# A minibinder at the tryptophan loop of a bacterial thioredoxin domain

A tryptophan in a surface loop was the most distinctive residue of this binding site. It belonged to a bacterial thioredoxin domain-containing protein and lay near a pair of cysteines in the CxxC motif typical of that fold.

Target sequence: MRKLFYLLIATLVLVSCGNGAKKKTVENQAEEIQSNRIEVLYFHGAQRCITCRAIEANTVALLDSLYSKEKADGKIIYKVIDISKKENEAIANKYEVTWSSLFVNAWKDGKENVNNMTEFSFSNAKNAPDKFKEGIKSKIDELLKQL

Starting minibinder, 92 residues: SKRRRFVRAVFRKLRRDIRQEFPGEPVTDMMERVLARGDISDREMATGMLALVDAAETLLRAKAAEQGMTPAIRRLIVGTWQMRDLLESFMQ

A model of the two together, with the target as the first chain:
């Protein structure tokens, strides 16, 4: 440690990590308090490659067209993360991101199911946008059934 | 121009990431030499960079064959794809 209060920060703690009912630290508590949900994380650098733009645009189009209710309800959260910004260094490090990346993750009972869709996305988003959208949709629907 | 500086910045990032993982590889020295040439045209620069991106991807796939497709190697290969996409767009 680091100590763990910021974690913090304010109530202790000694968290039971595998026990979803009683984990309480400040920063980790904020994540534990959030409901079961899907997180779609798009990471990008400062550059704007064509395929990078296609991934973002087609992800937004998919979420807006088929998942507007889930977005409104907080079941699906979409985040755009510029990894060239210092404030985003921690989240980029958490997912080991150094280049544009797309993740479709699920949080259930305080545990995260991480799905790195970057290779699939780069292979399909520009030249096969329907295949890209169908693959991302399939992953989201699979994860929604498990919440 | 802004586009030229941007392309060079991304290429420099790719070189740095490869060198961090594979510090002795000649391709990163060759990438640095292209970056050191301020006196070449955009087309000459992008053509040289593209050849080195191809060489870098070949190196990375050889490393994967030798020691396995690790997450680090996979991320670098994705980086070569993103750099190639940028260079091809830059030359259009």
């Amino acid at each position: 440690m680091r100590k763990l209060f910021y974690l913090l920060i304010a109530t202790l703690v000694l968290v039971s990590c595998g026990n979803g009912a009683k984990k309480k630290t400040v920063e980790n508590q904020a994540e534990e308090i959030q409901s079961n949900r899907i997180e779609v994380l798009y990471f990008h650098g400062a550059q704007r490659c064509i395929t990078c733009r296609a991934i973002e645009a087609n992800t937004v189009a998919l979420l807006d067209s088929l998942y507007s209710k889930e977005k409104a309800d907080g079941k699906i959260i979409y985040k755009v993360i510029d990894i060239s910004k210092k404030e985003n260094e921690a989240i980029a490090n958490k997912y080991e991101v150094t280049w544009s990346s797309l993740f479709v993750n699920a949080w259930k009972d305080g545990k995260e199911n991480v799905n790195n869709m970057t290779e699939f996305s780069f292979s399909n988003a520009k030249n096969a946008p329907d295949k890209f959208k169908e693959g991302i949709k399939s992953k989201i629907d699979e994860l929604l059934k498990q919440l | 121009s802004k586009r030229r500086r941007f392309v060079r910045a991304v290429f420099r990032k790719l070189r740095r990431d490869i060198r961090q993982e594979f510090p002795g590889e000649p391709v990163t020295d060759m990438m640095e030499r292209v970056l050191a040439r301020g006196d070449i045209s955009d087309r000459e620069m992008a053509t040289g960079m593209l050849a080195l991106v191809d060489a870098a991807e070949t190196l990375l796939r050889a490393k994967a064959a030798e020691q396995g497709m690790t997450p680090a190697i996979r991320r670098l290969i994705v980086g070569t794809w993103q750099m190639r996409d940028l260079l091809e767009s830059f030359m259009q």

In the starting design, binder helix 1 gathered V10, K13, L14 and D17 around that tryptophan, target W99. Binder helix 4 ran past the target's cysteine motif, C49 to C52, and the target helix bearing T118, E119 and F122.

All structures and binding outcomes here were predicted by computer, and none was measured. Each variant added one substitution to the best design so far, and only improvements were carried forward.

## Helix 4 at the cysteine motif

After D85S, the binder was predicted to bind far more loosely. Binder D85 had rested against target C49, I50 and T51, hydrogen-bonding to the backbone of I50 and T51 and to the T51 side chain, and forming a salt bridge with target K126. A carboxylate suits the start of a helix, where backbone NH groups lie exposed. Serine, which yielded no reliable complex, was probably too short and lacked the charge, so D85 stayed.

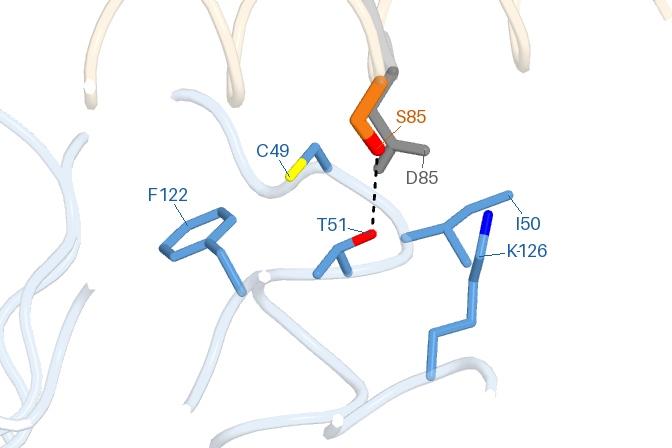
D85S beside target C49, I50, T51, F122 and K126, with the old side chain in gray, the new one in orange and target residues in blue. These views use one predicted model apiece and draw its polar contacts as dashes; a bond that most other predictions lack is treated as absent in the text.

## The surroundings of target W99

Relative to the starting design, K13S made a much poorer predicted binder. Binder K13 had lain against target W99 and hydrogen-bonded to the backbone of target T98, using both its hydrocarbon stem and its amino tip. The variant could not be placed with confidence, and serine presumably lacked the reach for either job.

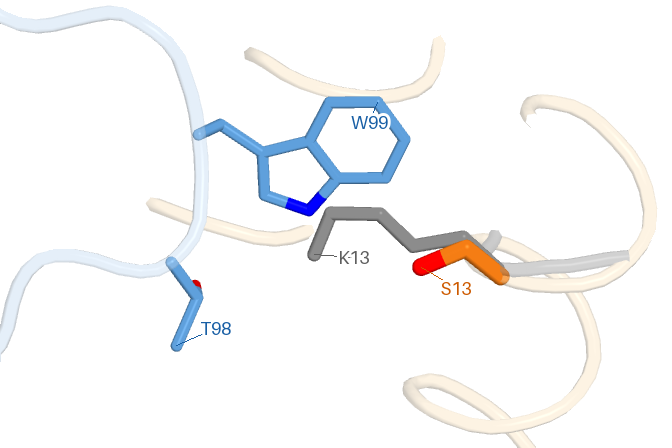
K13S laid onto the earlier design's pose, near target T98 and W99.

The computed affinity conferred by K13V trailed that of the starting design by a wide margin, and the binding geometry was uncertain. Valine kept some nonpolar surface for target W99, but its short, branched side chain had no donor for the T98 backbone. Hydrophobicity alone seemed insufficient here.

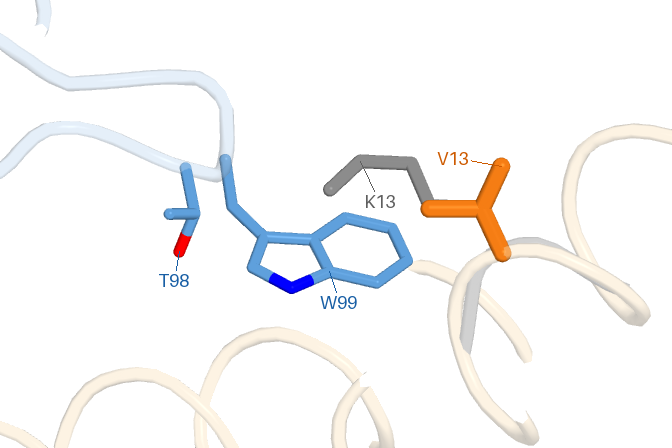
K13V superimposed on the earlier pose, with target T98 and W99.

The V10F variant was predicted to engage the target far less strongly than the starting design. Binder V10 had fitted against target Q47 and W99. No dependable pose emerged with phenylalanine, whose ring may have been too large for the space that valine filled.

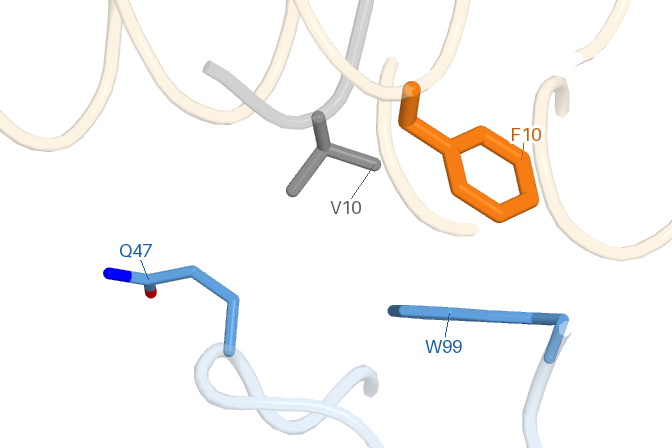
V10F next to target Q47 and W99.

After K13E, the binder was expected to hold the target much more loosely, and its placement was unreliable. The backbone carbonyl of target T98 could accept a hydrogen bond from lysine, but a glutamate carboxylate had none to give. That mismatch plausibly contributed, although the neutral replacements showed that a large loss did not require a reversed charge.

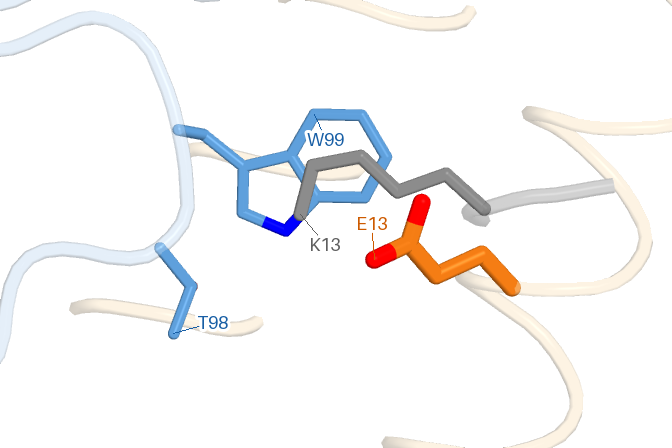
K13E alongside target T98 and W99.

Compared with the starting design, G79K gave a far poorer binder in the prediction. Binder G79, on helix 4, had only grazed target W99. So light a contact could suggest room to grow, but glycine often marks a place where a helix passes too close to its partner for a side chain. With no trustworthy pose for the variant, crowding remained an inference.

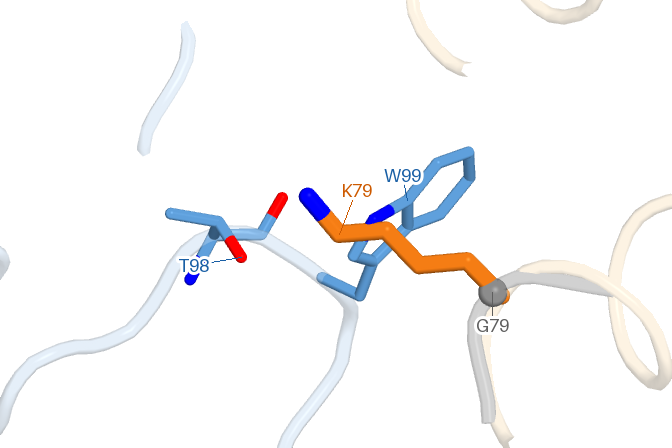
G79K overlaid on the earlier pose, near target T98 and W99.

The predicted affinity with K13W fell far short of the starting design's. An indole might in principle have stacked on target W99, but no convincing complex appeared. The rigid ring probably could not reproduce the way lysine reached along W99 to the T98 backbone.

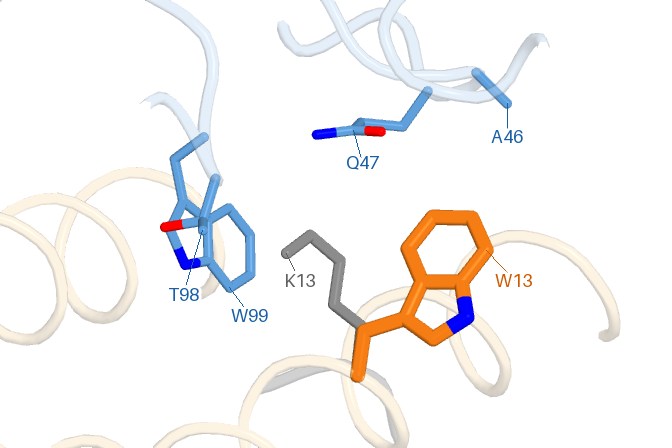
K13W placed on the earlier pose, among target A46, Q47, T98 and W99.

The G79F variant engaged the target much less strongly than the starting design in the modelling, and its pose was unresolved. An aromatic ring thus fared as badly as a flexible, charged chain where glycine had skimmed target W99. Their shared property, bulk, was the likeliest cause, and G79 was retained.

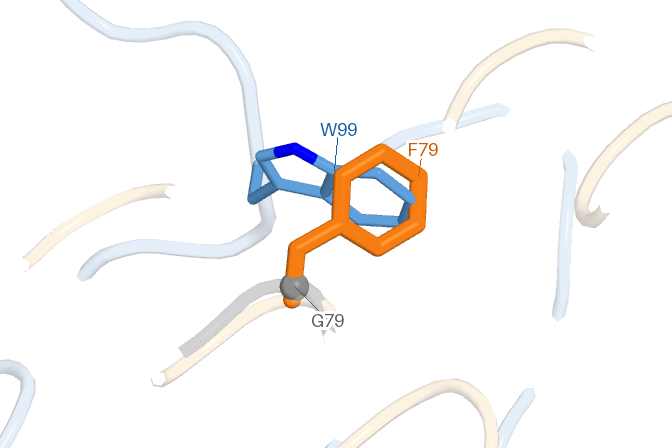
G79F laid onto the earlier pose, beside target W99.

## The binding faces of helices 4 and 1

After S89R, the binder was predicted to bind more loosely, a clear loss though smaller than the preceding ones. Binder S89 had touched target I50 at the edge of the site. A long, charged arginine may have suited that nonpolar neighbor poorly, but the modelled complex was too uncertain to tell.

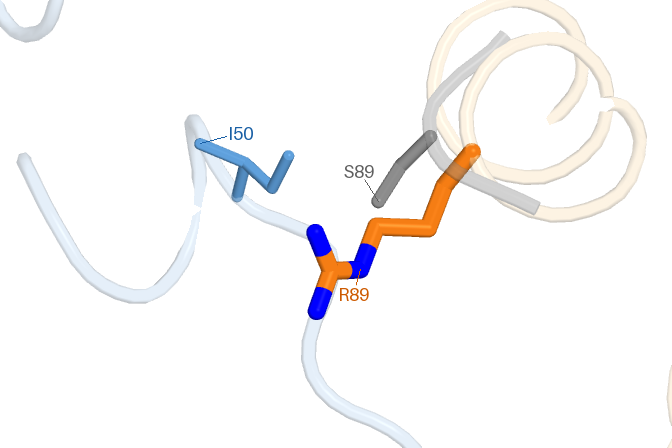
S89R next to target I50.

Against the starting design, still the best so far, Q82R made a much poorer predicted binder. Binder Q82 had nestled among target C52, W99, S100 and F122, hydrogen-bonding to the S100 backbone. Arginine produced no credible pose, and its length, its positive charge or both probably conflicted with this pocket.

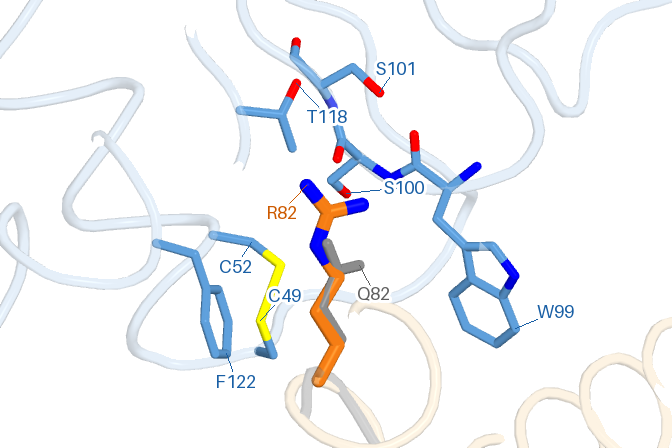
Q82R superimposed on the earlier pose, with target residues including C49, C52, W99, S100 and F122.

The affinity computed for D85W lay far below that of the starting design, with no well-defined binding mode. Tryptophan could neither accept the hydrogen bonds from target I50 and T51 nor form a salt bridge with K126. Since small and large replacements both suffered, the missing carboxylate was the simplest explanation.

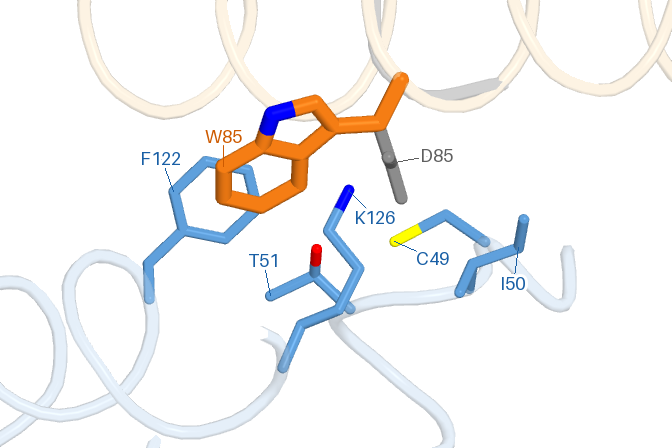
D85W overlaid on the earlier pose, with target C49, I50, T51, F122 and K126.

The K13Y variant was expected to engage the target far less strongly than the starting design, and it could not be positioned reliably. Tyrosine offered a ring for target W99 and a hydroxyl for the T98 backbone, but apparently not in the geometry that lysine achieved.

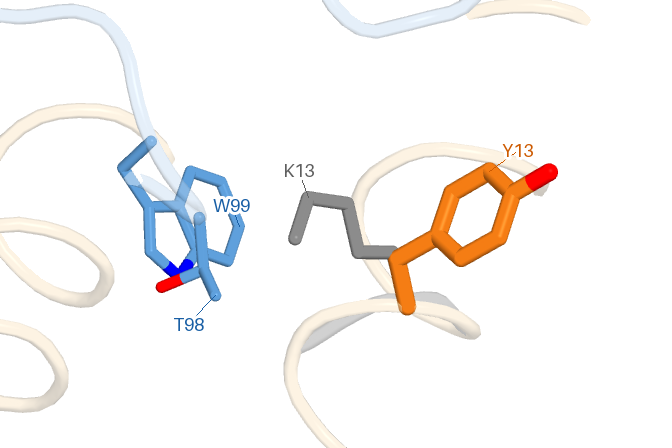
K13Y placed on the earlier pose, near target T98 and W99.

After V78L, predicted binding was much looser. Binder V78 had sat against target T118, whereas the leucine variant found no secure pose. Leucine added just one carbon and moved the branch point outward, so the result suggested a close fit in which shape mattered. The starting design remained the best so far.

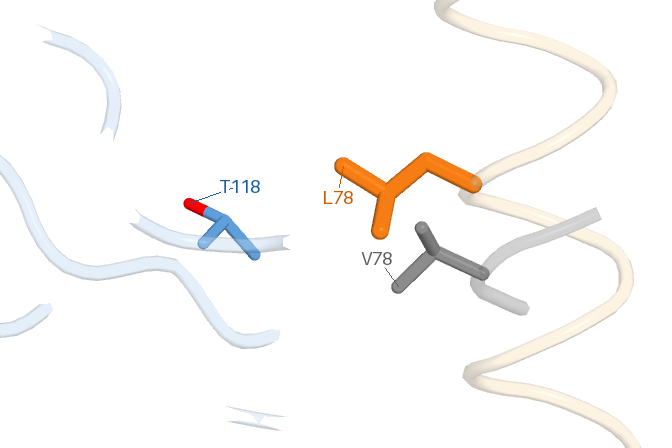
V78L beside target T118.

Relative to the starting design, Q82E made a far better predicted binder, which became the best design so far. Binder E82 kept glutamine's packing against target C52, W99 and F122 and its hydrogen bond to the S100 backbone. It also touched C49 and hydrogen-bonded to the S100 side chain. Glutamate has nearly the shape of glutamine but accepts hydrogen bonds at both terminal atoms. Together with Q82R, this suggested a pocket that favored an acceptor of this size, perhaps helped by negative charge.

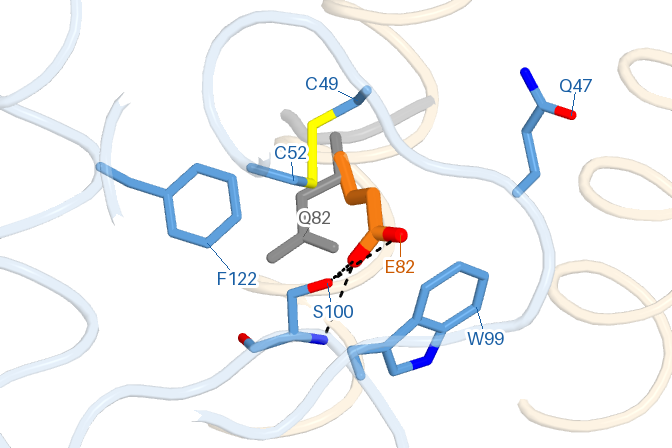
Q82E among target Q47, C49, C52, W99, S100 and F122.

The predicted affinity conferred by K13Y, now on the E82 background, greatly trailed that of the best design so far. Here the contacts could be read: binder Y13 still leaned on target W99, but the hydrogen bond to the T98 backbone was gone. Binder E82 gained packing and a hydrogen bond with target Q47, which did not make up the difference. This supported the inference that lysine's backbone bond mattered, and K13 stayed.

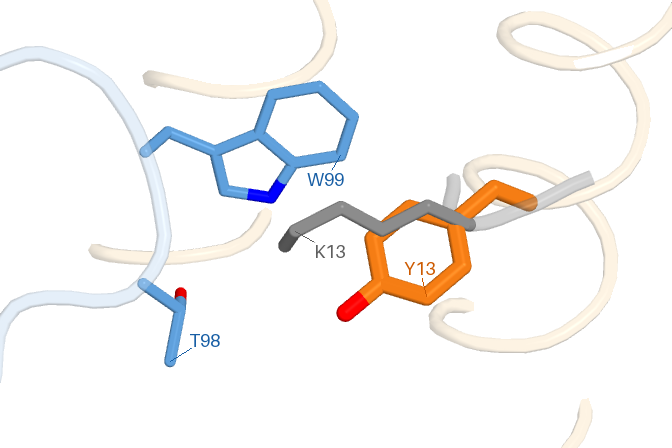
K13Y with target T98 and W99.

## Helix 4 along the target's loops

The L86H variant was predicted to engage the target more strongly than the best design so far, and H86 was carried forward with E82. Like leucine, histidine lay against target Q47 and C49. Farther away, binder P71 came into contact with target E96, and binder R75 with target T98. A flat, polar ring may have suited the Q47 region better, or the helix may have settled differently, but the local contacts did not explain the gain.

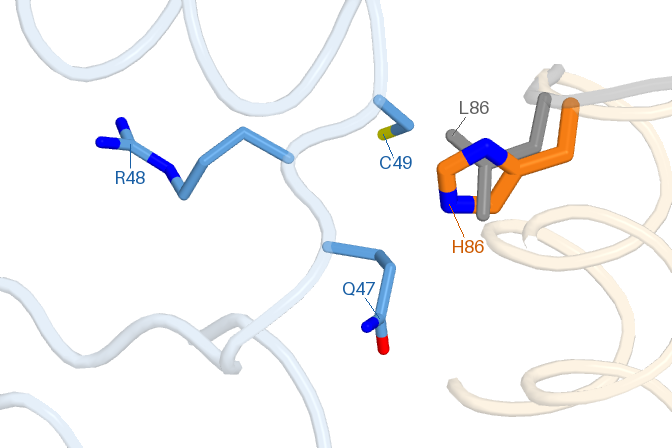
L86H beside target Q47, R48 and C49.

After R75Q, the binder was expected to bind more tightly than the design with E82 and H86, and the substitution was kept. Binder R75 had formed a salt bridge with target E96 in the starting design, but by this stage it only rested against T98. Q75 instead packed against target V97 and hydrogen-bonded to the backbone of T98 and W99 and to the S101 side chain. A shorter amide, able both to donate and to accept, probably matched this loop better than arginine did.

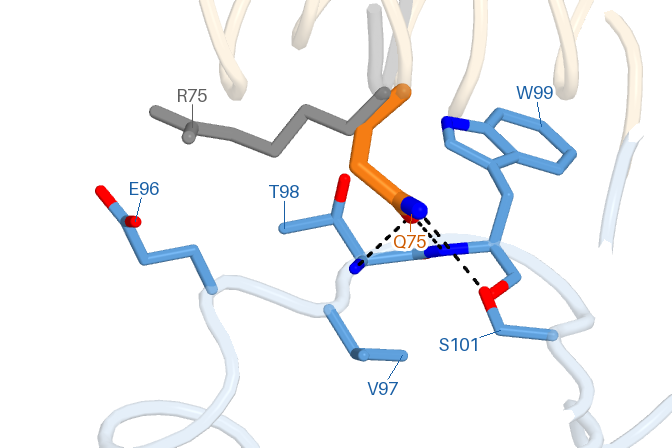
R75Q with target E96, V97, T98, W99 and S101.

## The whole interface

The best design overall carried Q82E, L86H and R75Q. It was predicted to bind far better than the starting design, and its interface was modelled with confidence.

Final sequence: SKRRRFVRAVFRKLRRDIRQEFPGEPVTDMMERVLARGDISDREMATGMLALVDAAETLLRAKAAEQGMTPAIRQLIVGTWEMRDHLESFMQ

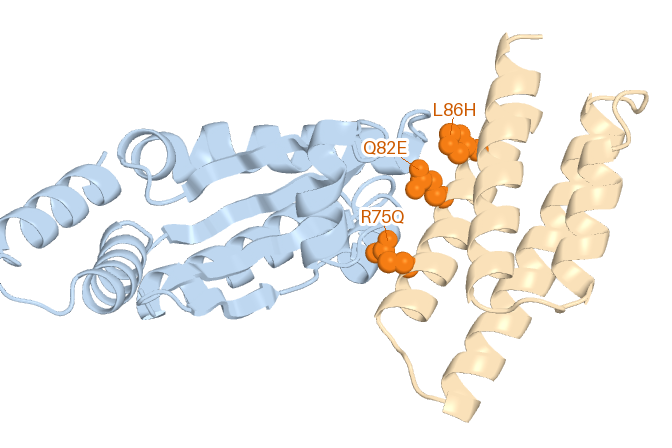
The whole final complex, with the target in pale blue, the binder in pale orange and the side chains that differ from the start as orange spheres.

The predictions favored carboxylates at binder positions 82 and 85: glutamate for target S100, and aspartate for the helix start at target I50 and T51 and for K126. They also favored side chains that could hydrogen-bond to the backbone of the target's tryptophan loop, namely lysine at binder position 13 and glutamine at 75. Histidine was preferred to leucine at 86, where it lay against target Q47, R48 and C49 in the final complex.

Around these polar anchors, the predictions favored compact residues in the binder: valine at 10 and 78, glycine at 79 and serine at 89. Binder F6, L14, D17, P71 and W81 also contacted the target, but were never varied. The changes to avoid were replacing K13, removing the carboxylate at 85, putting arginine at 82 or 89, and adding bulk at 10, 78 or 79, where the binder closed around target W99.